Researcher: The target is human bone morphogenetic protein 3.

Target sequence: QWIEPRNCARRYLKVDFADIGWSEWIISPKSFDAYYCSGACQFPMPKSLKPSNHATIQSIVRAVGVVPGIPEPCCVPEKMSSLSILFFDENKNVVLKVYPNMTVESCACR

Starting antibody Fv: VH: EVQLVQSGAEVKKPGSSVKVSCKASGGTFSLYGMSWVRQAPGQGLEWMGGIMTLFDHTNYAQKFQGRVTITADESTSTAYMELSSLRSEDTAVYYCARTEPGYGGLGIWGQGTLVTVSS VL: NFMLTQPHSVSESPGKTVTISCTRSSGNIGGDEVYWYQQRPGSAPTTVIYRSSNRPSGVPDRFSGSIDSSSNSASLTISGLKTEDEADYYCQSSYDSLFPRVFGGGTKLTVL

Predicted starting complex, target first:
Amino acid sequence: QWIEPRNCARRYLKVDFADIGWSEWIISPKSFDAYYCSGACQFPMPKSLKPSNHATIQSIVRAVGVVPGIPEPCCVPEKMSSLSILFFDENKNVVLKVYPNMTVESCACR
Amino acid sequence: EVQLVQSGAEVKKPGSSVKVSCKASGGTFSLYGMSWVRQAPGQGLEWMGGIMTLFDHTNYAQKFQGRVTITADESTSTAYMELSSLRSEDTAVYYCARTEPGYGGLGIWGQGTLVTVSS
Amino acid sequence: NFMLTQPHSVSESPGKTVTISCTRSSGNIGGDEVYWYQQRPGSAPTTVIYRSSNRPSGVPDRFSGSIDSSSNSASLTISGLKTEDEADYYCQSSYDSLFPRVFGGGTKLTVL
């Protein structure tokens, strides 16, 4: 029995701002859970991979082989959420800014 | 490799201003903070302030607040530090330095720019 | 805010070990990262220790950094001293990893 390739899924990634050299600019948070998407979108794609209709069709066309060179669909973020960041402005005031699309909530084949 | 190349030495009169440039090569300018640090003759290192264009942020040491302006031009990958109302005690070597990812410290330094303030 | 105090100078013979201290005036030094820079005459500083105890690539393993919470201090230790180690050494830290960056006064290392 062979081991199947890893399916498209959300994988854990914690971003520590100190590790990327941004910590001194950011009062809070010092780290956050960003996650990322990786894995295969192989034919046949189960519903758990959340394929779009386009990705389903692309996967079928690839599997049939009538058009050469068609790639698998891509494992990409489906739902994302924002992160609120506190920092000092140049006048030493505390500022809150909300940055969209900082955390992956779910992945899908697209 | 990334290099920071600063503008040349300057001689200034008290009361005037100086603007030092720091051009970064071989890297993505906007992803890194750039700090300015000075060193008077025979003295230690003194942090003046820094800029991070990704967050559109500038920070200044309290000592220099009101006299220092730090700016950047992403299109030329160049940071600038302008110090106004110069005094003789501002005679120093002025360094730009970039935060290095993974280190969190000032990992890449420019060659330094000597600014001499004399009457 | 806080100050970082270093001895003005230290000296030691080639092959020996020297320790340069960096004492924080207030707060807990162990709660913040400490960096060490080496500056040879006429040159810009270079990093020899980052994040309290780590060495950048290319820095000899005879350089080490440590924290002593009981004395609220950081230390740079250089073993197997070489004449090329003769330089000024600065510690640097921050409060809660934020600006401002605070430098120690610097320590001149003489290798006799």

Modeller: Every structure and binding effect we discuss is a computational prediction, not a measurement.

Researcher: Numbering each chain sequentially, the first variant has heavy L to M at position 54, heavy G to Y at position 102 and light S to H at position 97. The starting design has no reliable pose to supply contacts. Do these replacements make it less effective?

Modeller: No, it is predicted to be about equally effective. Its placement remains uncertain, and the starting design stays the parent.

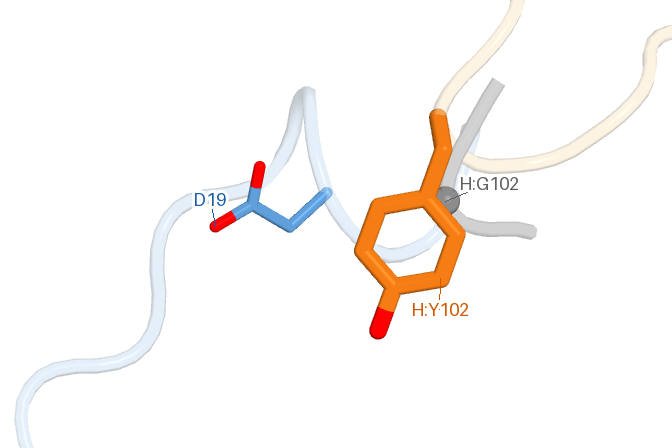
Heavy G to Y at position 102 with target D19, the old side chain gray, the new one orange and the target blue. These views use one predicted model apiece and draw its polar contacts as dashes; the text goes by what most predictions agree on, which may be fewer bonds.

Researcher: In what direction, if any, would heavy L to M at position 54 with H to I at position 57 move binding?

Modeller: Upward, by prediction, making this the parent. A pose emerges, with heavy M54 against target W22 and heavy I57 against target W25 and F87. These greasy CDR-H2 side chains plausibly suit the aromatic patch. Methionine brought no gain in the previous combination, which points toward isoleucine without isolating it.

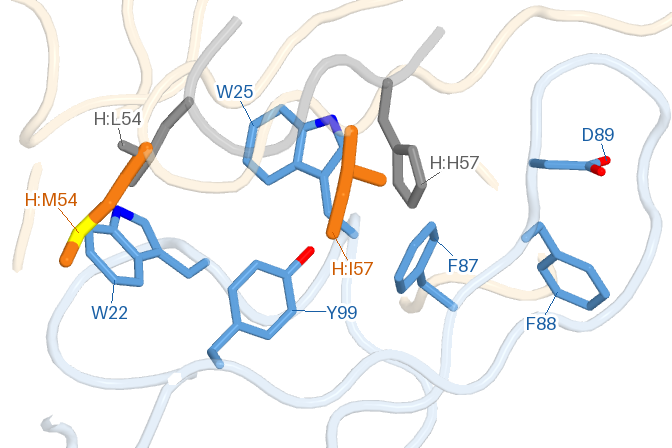
Heavy H to I at position 57 and L to M at position 54, with target residues including W22, W25 and F87.

Researcher: Heavy T99 rests on target G21, and light R51 grazes target A18. How does a variant with heavy T to H at position 99 and light R to F at position 51 fare?

Modeller: It is predicted to fare far worse, with no dependable pose left. The new rings may fit poorly, but neither can be singled out.

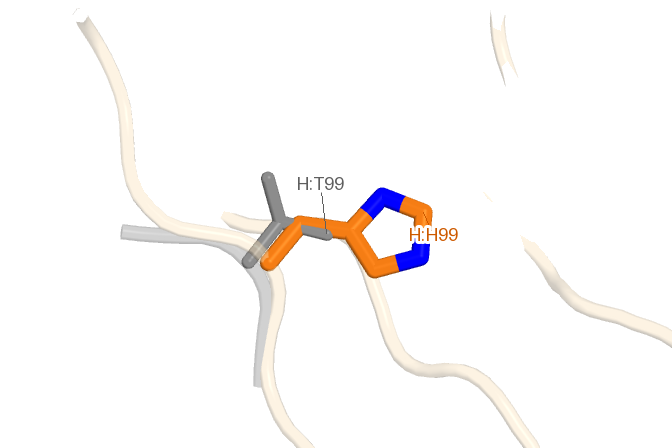
Heavy T to H at position 99, with the old binder overlaid on the new pose.

Researcher: Take heavy M to N at position 52, heavy P to H at position 101 and light F to L at position 99. The methionine contacts target W22 and W25, the proline skims D19 and I20, and the phenylalanine has no stable partner. Is affinity left intact?

Modeller: No, predicted affinity actually increases greatly, and this becomes the parent. Heavy N52 still meets target W25, while heavy H101 hydrogen-bonds to the target I20 backbone, something proline has no donor for. Light L99 lies against target E24 and W25, bonding backbone to backbone with E24. Heavy Y32 and F55 also reach target W22 and F17, respectively. The added hydrogen bonds may anchor both CDR3 loops, though the replacements share the credit.

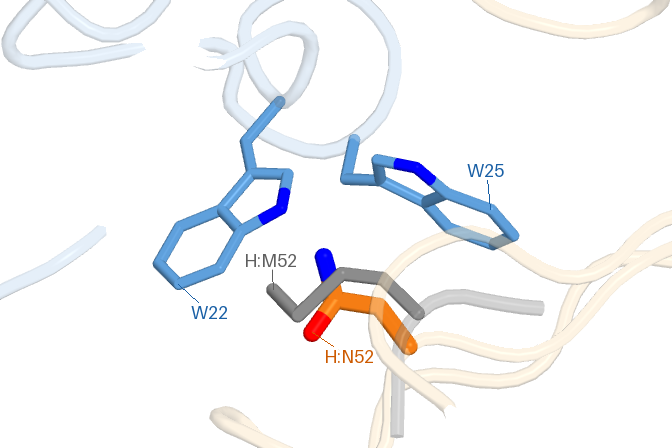
Heavy M to N at position 52, with target W22 and W25.

Researcher: Heavy F55 nestles among target F17, W22, I26, I85, Y99 and M102, while heavy Y103 has no lasting contact. Do F to L at position 55 and Y to Q at position 103 improve or worsen binding?

Modeller: They worsen predicted binding. Heavy L55 keeps target W22, I26 and a backbone hydrogen bond to Y99, but loses F17, I85 and M102. Heavy Q103 only brushes target D19. Leucine may fill the hydrophobic pocket less fully, though glutamine could contribute.

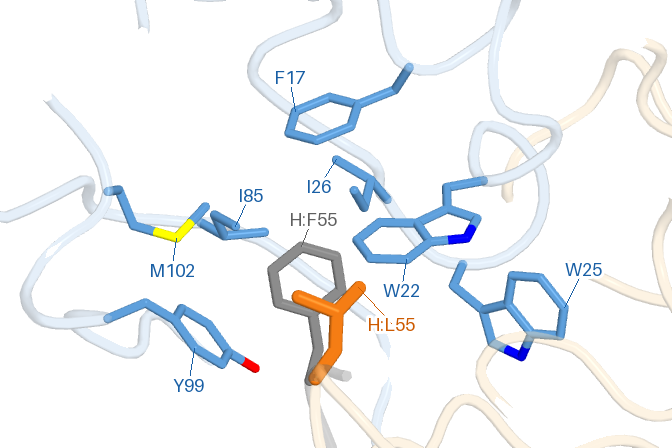
Heavy F to L at position 55, with target residues including F17, W22, I85 and M102.

Researcher: Heavy N52 touches target W25. Verdict on heavy N to L at position 52, together with F to L at position 55?

Modeller: Detrimental, in the prediction. Heavy L52 covers target W22 and W25, but heavy L55 retains only W22 and Y99, and heavy Y32 leaves W22. Thinner packing in the pocket is again a possible cause.

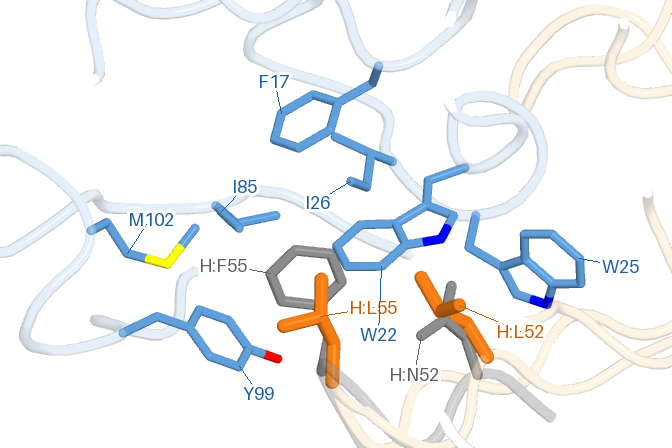
Heavy F to L at position 55 and N to L at position 52, with target residues including W22, W25 and Y99.

Researcher: Heavy G33 and M34 skim target W25, and heavy T99 sits on G21. Is the binder less effective with heavy G to A at position 33, M to L at position 34, F to L at position 55 and T to I at position 99?

Modeller: No, it is modelled as about equally effective, so the parent stays. Heavy L55 again loses pocket contacts, but heavy A33 and I99 both press against target W25. That extra nonpolar contact may compensate.

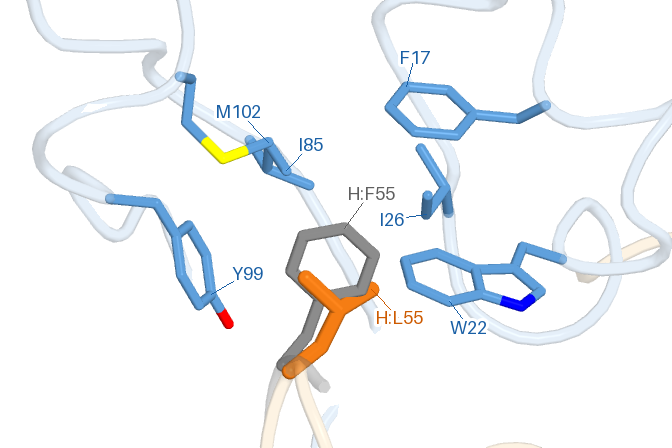
Heavy F to L at position 55, with target residues including W22, I26 and Y99.

Researcher: Heavy Y32 leans on target W22, heavy T58 shares a backbone hydrogen bond with target E90, and heavy E100 has no regular partner. Which way would Y to F at position 32, T to I at position 58 and E to D at position 100 move binding?

Modeller: Predicted binding hardly moves, and the parent stays. Both interactions survive, heavy I58 adds packing against target E90, and heavy D100 grazes I20 and G21. Neither old hydroxyl appears essential here.

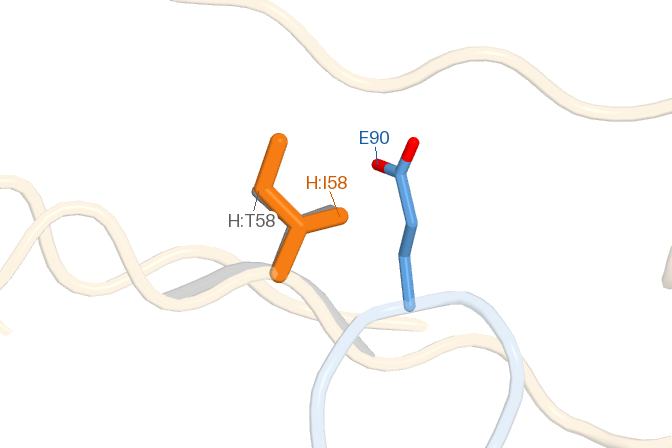
Heavy T to I at position 58, with target E90.

Researcher: In CDR-H3, heavy G102 bonds to the target D19 backbone, and heavy G104 brushes G21. How does a variant fare with heavy G to A at position 102, G to A at position 104, F to L at position 55 and T to I at position 99?

Modeller: It is predicted to fare better and becomes the parent. Heavy A102 loses its bond, but heavy A104 settles on target D19 and I20, and heavy I99 on W25. Heavy H101 gains packing with target I20 and a hydrogen bond to W22, while light R51 forms a salt bridge with target D19. Heavy L55 still covers less than phenylalanine. Since it and I99 appeared in a neutral variant, the alanines may help by stiffening the loop, although they are not tested alone.

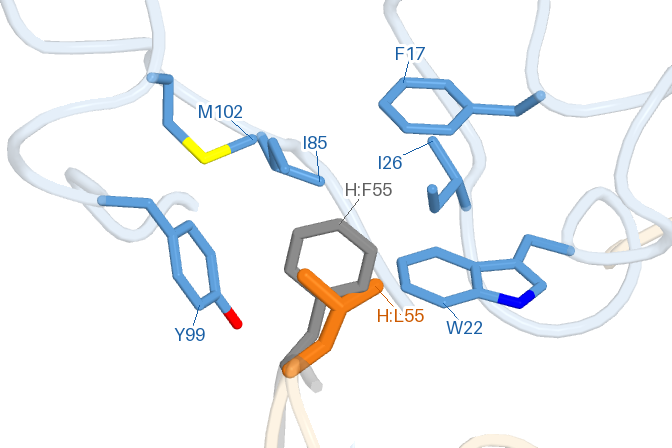
Heavy F to L at position 55, with target F17, W22, I26, I85, Y99 and M102.

Researcher: Heavy G33 hardly reaches target W25, and light E33 has no steady partner. Do heavy G to A at position 33 and light E to S at position 33 leave affinity intact?

Modeller: Yes, computed affinity is about intact, and the parent is unchanged. Heavy A33 gains target W25 as heavy I99 loses it. Hydrogen bonds to target E24 appear, but the D19 salt bridge goes, so the changes may cancel.

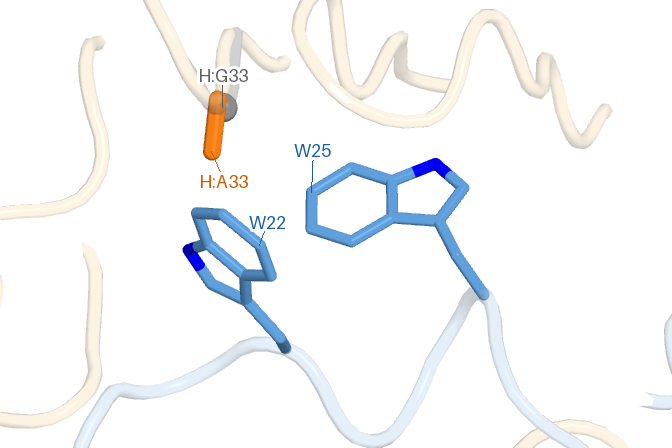
Heavy G to A at position 33, with target W22 and W25.

Researcher: Heavy S35 grazes target E24, while heavy N59 hydrogen-bonds to that residue's backbone and to W25. Verdict on S to L at position 35 with N to A at position 59?

Modeller: Strongly detrimental, as modelled. Heavy L35 reaches target W25, but alanine's side chain cannot make asparagine's hydrogen bonds. CDR-H3 also loses contacts with target D19, I20 and W22. The missing polar anchor, crowding by leucine or both could be responsible.

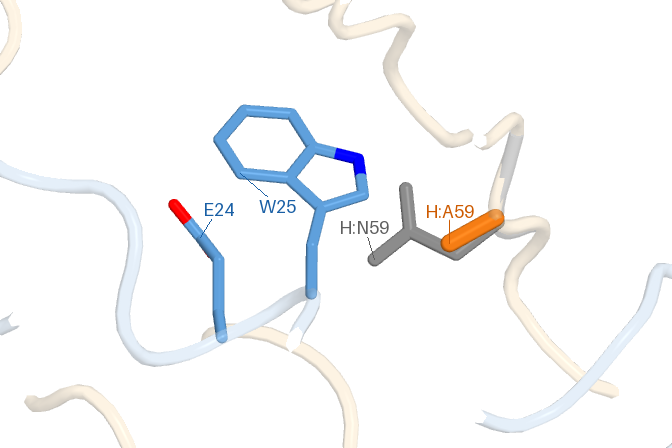
Heavy N to A at position 59, with target E24 and W25.

Researcher: Consider heavy L to I at position 55, I to M at position 57, T to V at position 58 and A to F at position 104. On the target, the old leucine contacts W22, I26 and Y99, the isoleucine W25 and F87, and the alanine D19 and I20; the threonine skims F88 through E90. Does binding improve or worsen?

Modeller: It is predicted to worsen sharply, leaving no credible pose. All the new side chains are hydrophobic, so shape probably matters too. Phenylalanine, for instance, may not fit where alanine does.

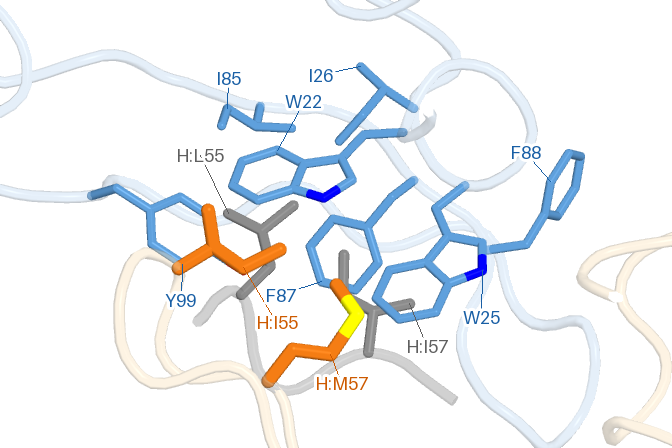
Heavy L to I at position 55 and I to M at position 57, with target residues including W22, W25 and F87.

Researcher: Heavy N52 now lies against target W22 and W25, with heavy T58 near E90. Do N to L at position 52 and T to I at position 58 render the binder less effective?

Modeller: Yes, far less effective in the prediction, and no trustworthy pose remains to explain why. Heavy I58 was tolerated in an earlier background, whereas both variants so far with heavy L52 decline, casting suspicion on leucine.

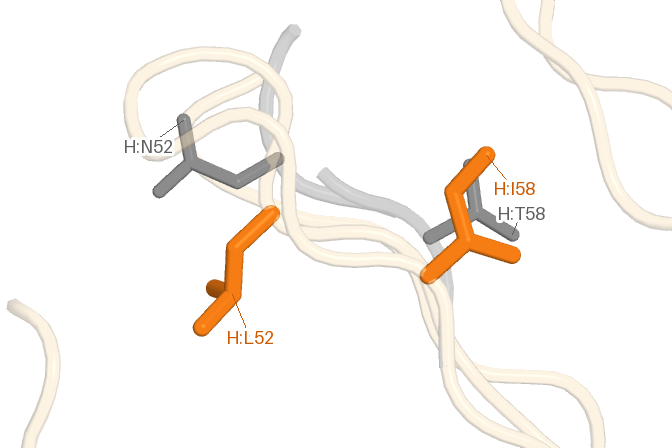
Heavy N to L at position 52 and T to I at position 58, with the old binder overlaid on the new pose.

Researcher: Heavy G33 skims target W25 and light Y95 brushes target S23, while heavy Y32 and light E33 lack regular partners. Where would binding move with heavy Y to W at position 32, heavy G to A at position 33, light E to S at position 33 and light Y to D at position 95?

Modeller: Downward, by prediction. The pose shifts, heavy W32 and A33 only graze the target's tryptophans, and heavy N59 trades its bonds with target E24 and W25 for one with K92. The two position 33 replacements are neutral as a pair, so heavy W32 or light D95 is the likelier cause.

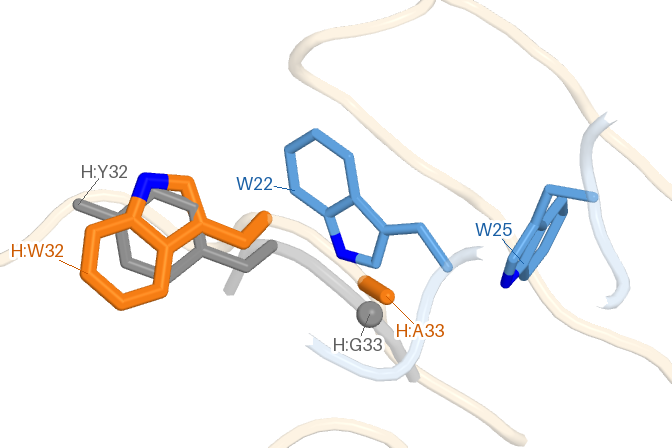
Heavy G to A at position 33 and Y to W at position 32, with target W22 and W25.

Researcher: Heavy M54 touches target W22 and M102. How does a variant fare with heavy M to A at position 54, N to L at position 52 and T to I at position 58?

Modeller: It is predicted to fare far worse, without a settled pose. The last two replacements already do that together, so alanine's own effect is unknown.

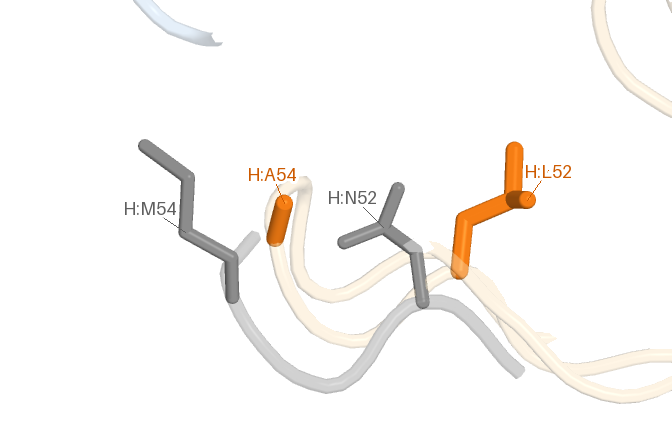
Heavy M to A at position 54 and N to L at position 52, with the old binder overlaid on the new pose.

Researcher: Heavy N52 meets target W22 and W25, and light Y95 lies near S23. Do heavy N to P at position 52 and light Y to D at position 95 leave affinity intact?

Modeller: No, computed affinity drops steeply, and the placement becomes unreliable. Proline may distort the CDR-H2 backbone, but the aspartate could share the blame.

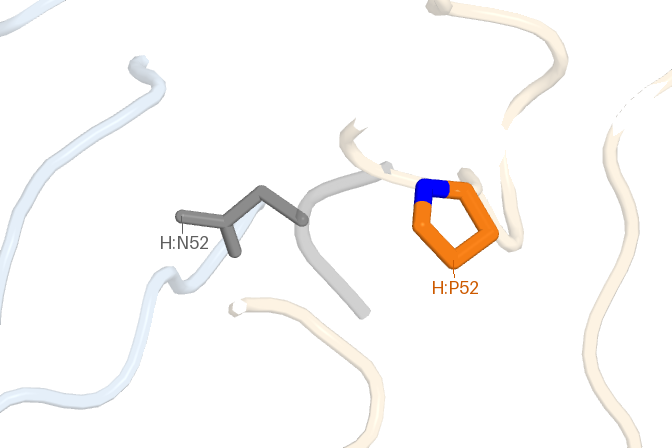
Heavy N to P at position 52, with the old binder overlaid on the new pose.

Researcher: Heavy H101 rests on target I20 and W22, hydrogen-bonding to the latter, and heavy G105 skims G21. Verdict on heavy H to Y at position 101, G to N at position 105 and M to L at position 54, plus light Y to D at position 95?

Modeller: Detrimental, as predicted. Heavy Y101 preserves histidine's contacts, but heavy L54 misses target M102, heavy A104 loses D19, and neither heavy N105 nor light D95 holds a partner. Lost packing may matter. So may light D95, since every variant carrying it declines.

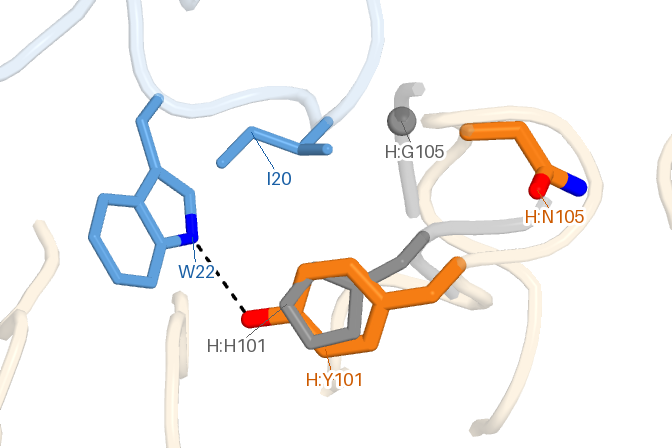
Heavy H to Y at position 101 and G to N at position 105, with target I20 and W22.

Researcher: Heavy G50 grazes target W25, heavy A104 sits on D19 and I20, and light R51 pairs with D19. Does binding improve or worsen with heavy G to R at position 50, H to V at position 101 and A to Q at position 104, plus light R to L at position 51?

Modeller: Predicted binding worsens. Heavy R50 gains a salt bridge with target E24, and heavy Q104 meets A18 and D19. However, heavy V101 loses target W22, light L51 cannot pair with D19, and heavy N59 gives up its bonds to E24 and W25. The new contacts apparently do not repay those losses.

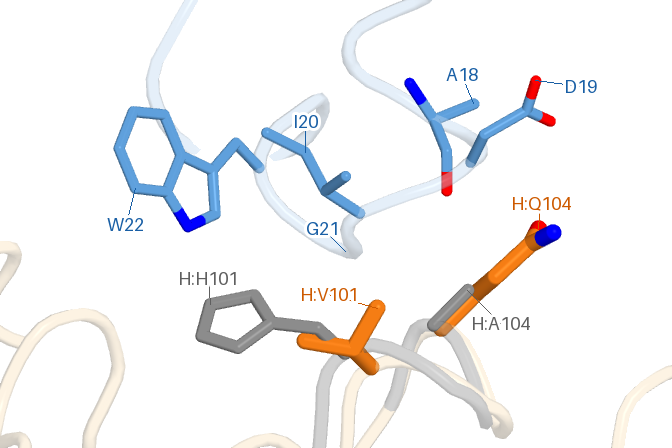
Heavy A to Q at position 104 and H to V at position 101, with target residues including D19, I20 and W22.

Researcher: Which design is best overall?

Modeller: The ninth variant, predicted to bind far better than the start. It carries the heavy replacements N52, M54, L55, I57, I99, H101, A102 and A104, plus light L99.

Final antibody Fv: VH: EVQLVQSGAEVKKPGSSVKVSCKASGGTFSLYGMSWVRQAPGQGLEWMGGINTMLDITNYAQKFQGRVTITADESTSTAYMELSSLRSEDTAVYYCARIEHAYAGLGIWGQGTLVTVSS VL: NFMLTQPHSVSESPGKTVTISCTRSSGNIGGDEVYWYQQRPGSAPTTVIYRSSNRPSGVPDRFSGSIDSSSNSASLTISGLKTEDEADYYCQSSYDSLLPRVFGGGTKLTVL

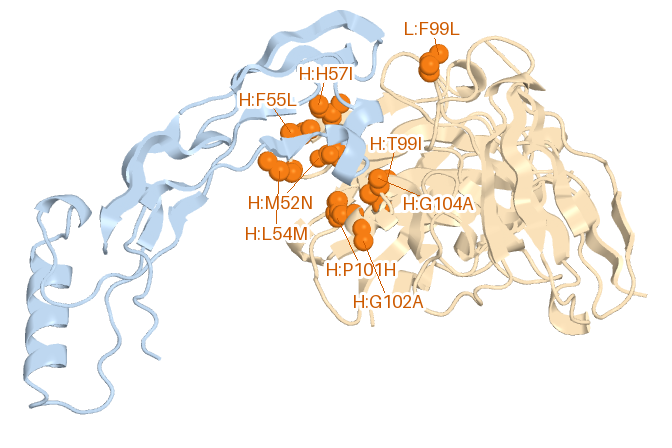
The whole final complex, with the target pale blue, the binder pale orange and side chains that differ from the start as orange spheres.

Researcher: What does this target want from a binder?

Modeller: The predictions favor well-fitted nonpolar side chains around target W22 and W25, supplied by heavy M54, L55, I57 and I99, although phenylalanine at heavy 55 fills more of its pocket. They favor compact asparagine at heavy 52, a hydrogen-bonding ring at heavy 101 and small alanine at heavy 104. Polar contacts surround this core: heavy N59 bonds to target E24 and W25, heavy Y60 and Q65 to E90, and light S97 to the S23 and I26 backbones, while light R51 and R101 pair with target D19 and E24, respectively.

They disfavor leucine or proline at heavy 52, bulk at heavy 104, aspartate at light 95, and removing heavy N59 or light R51. Each warning is an inference from replacements made in combination.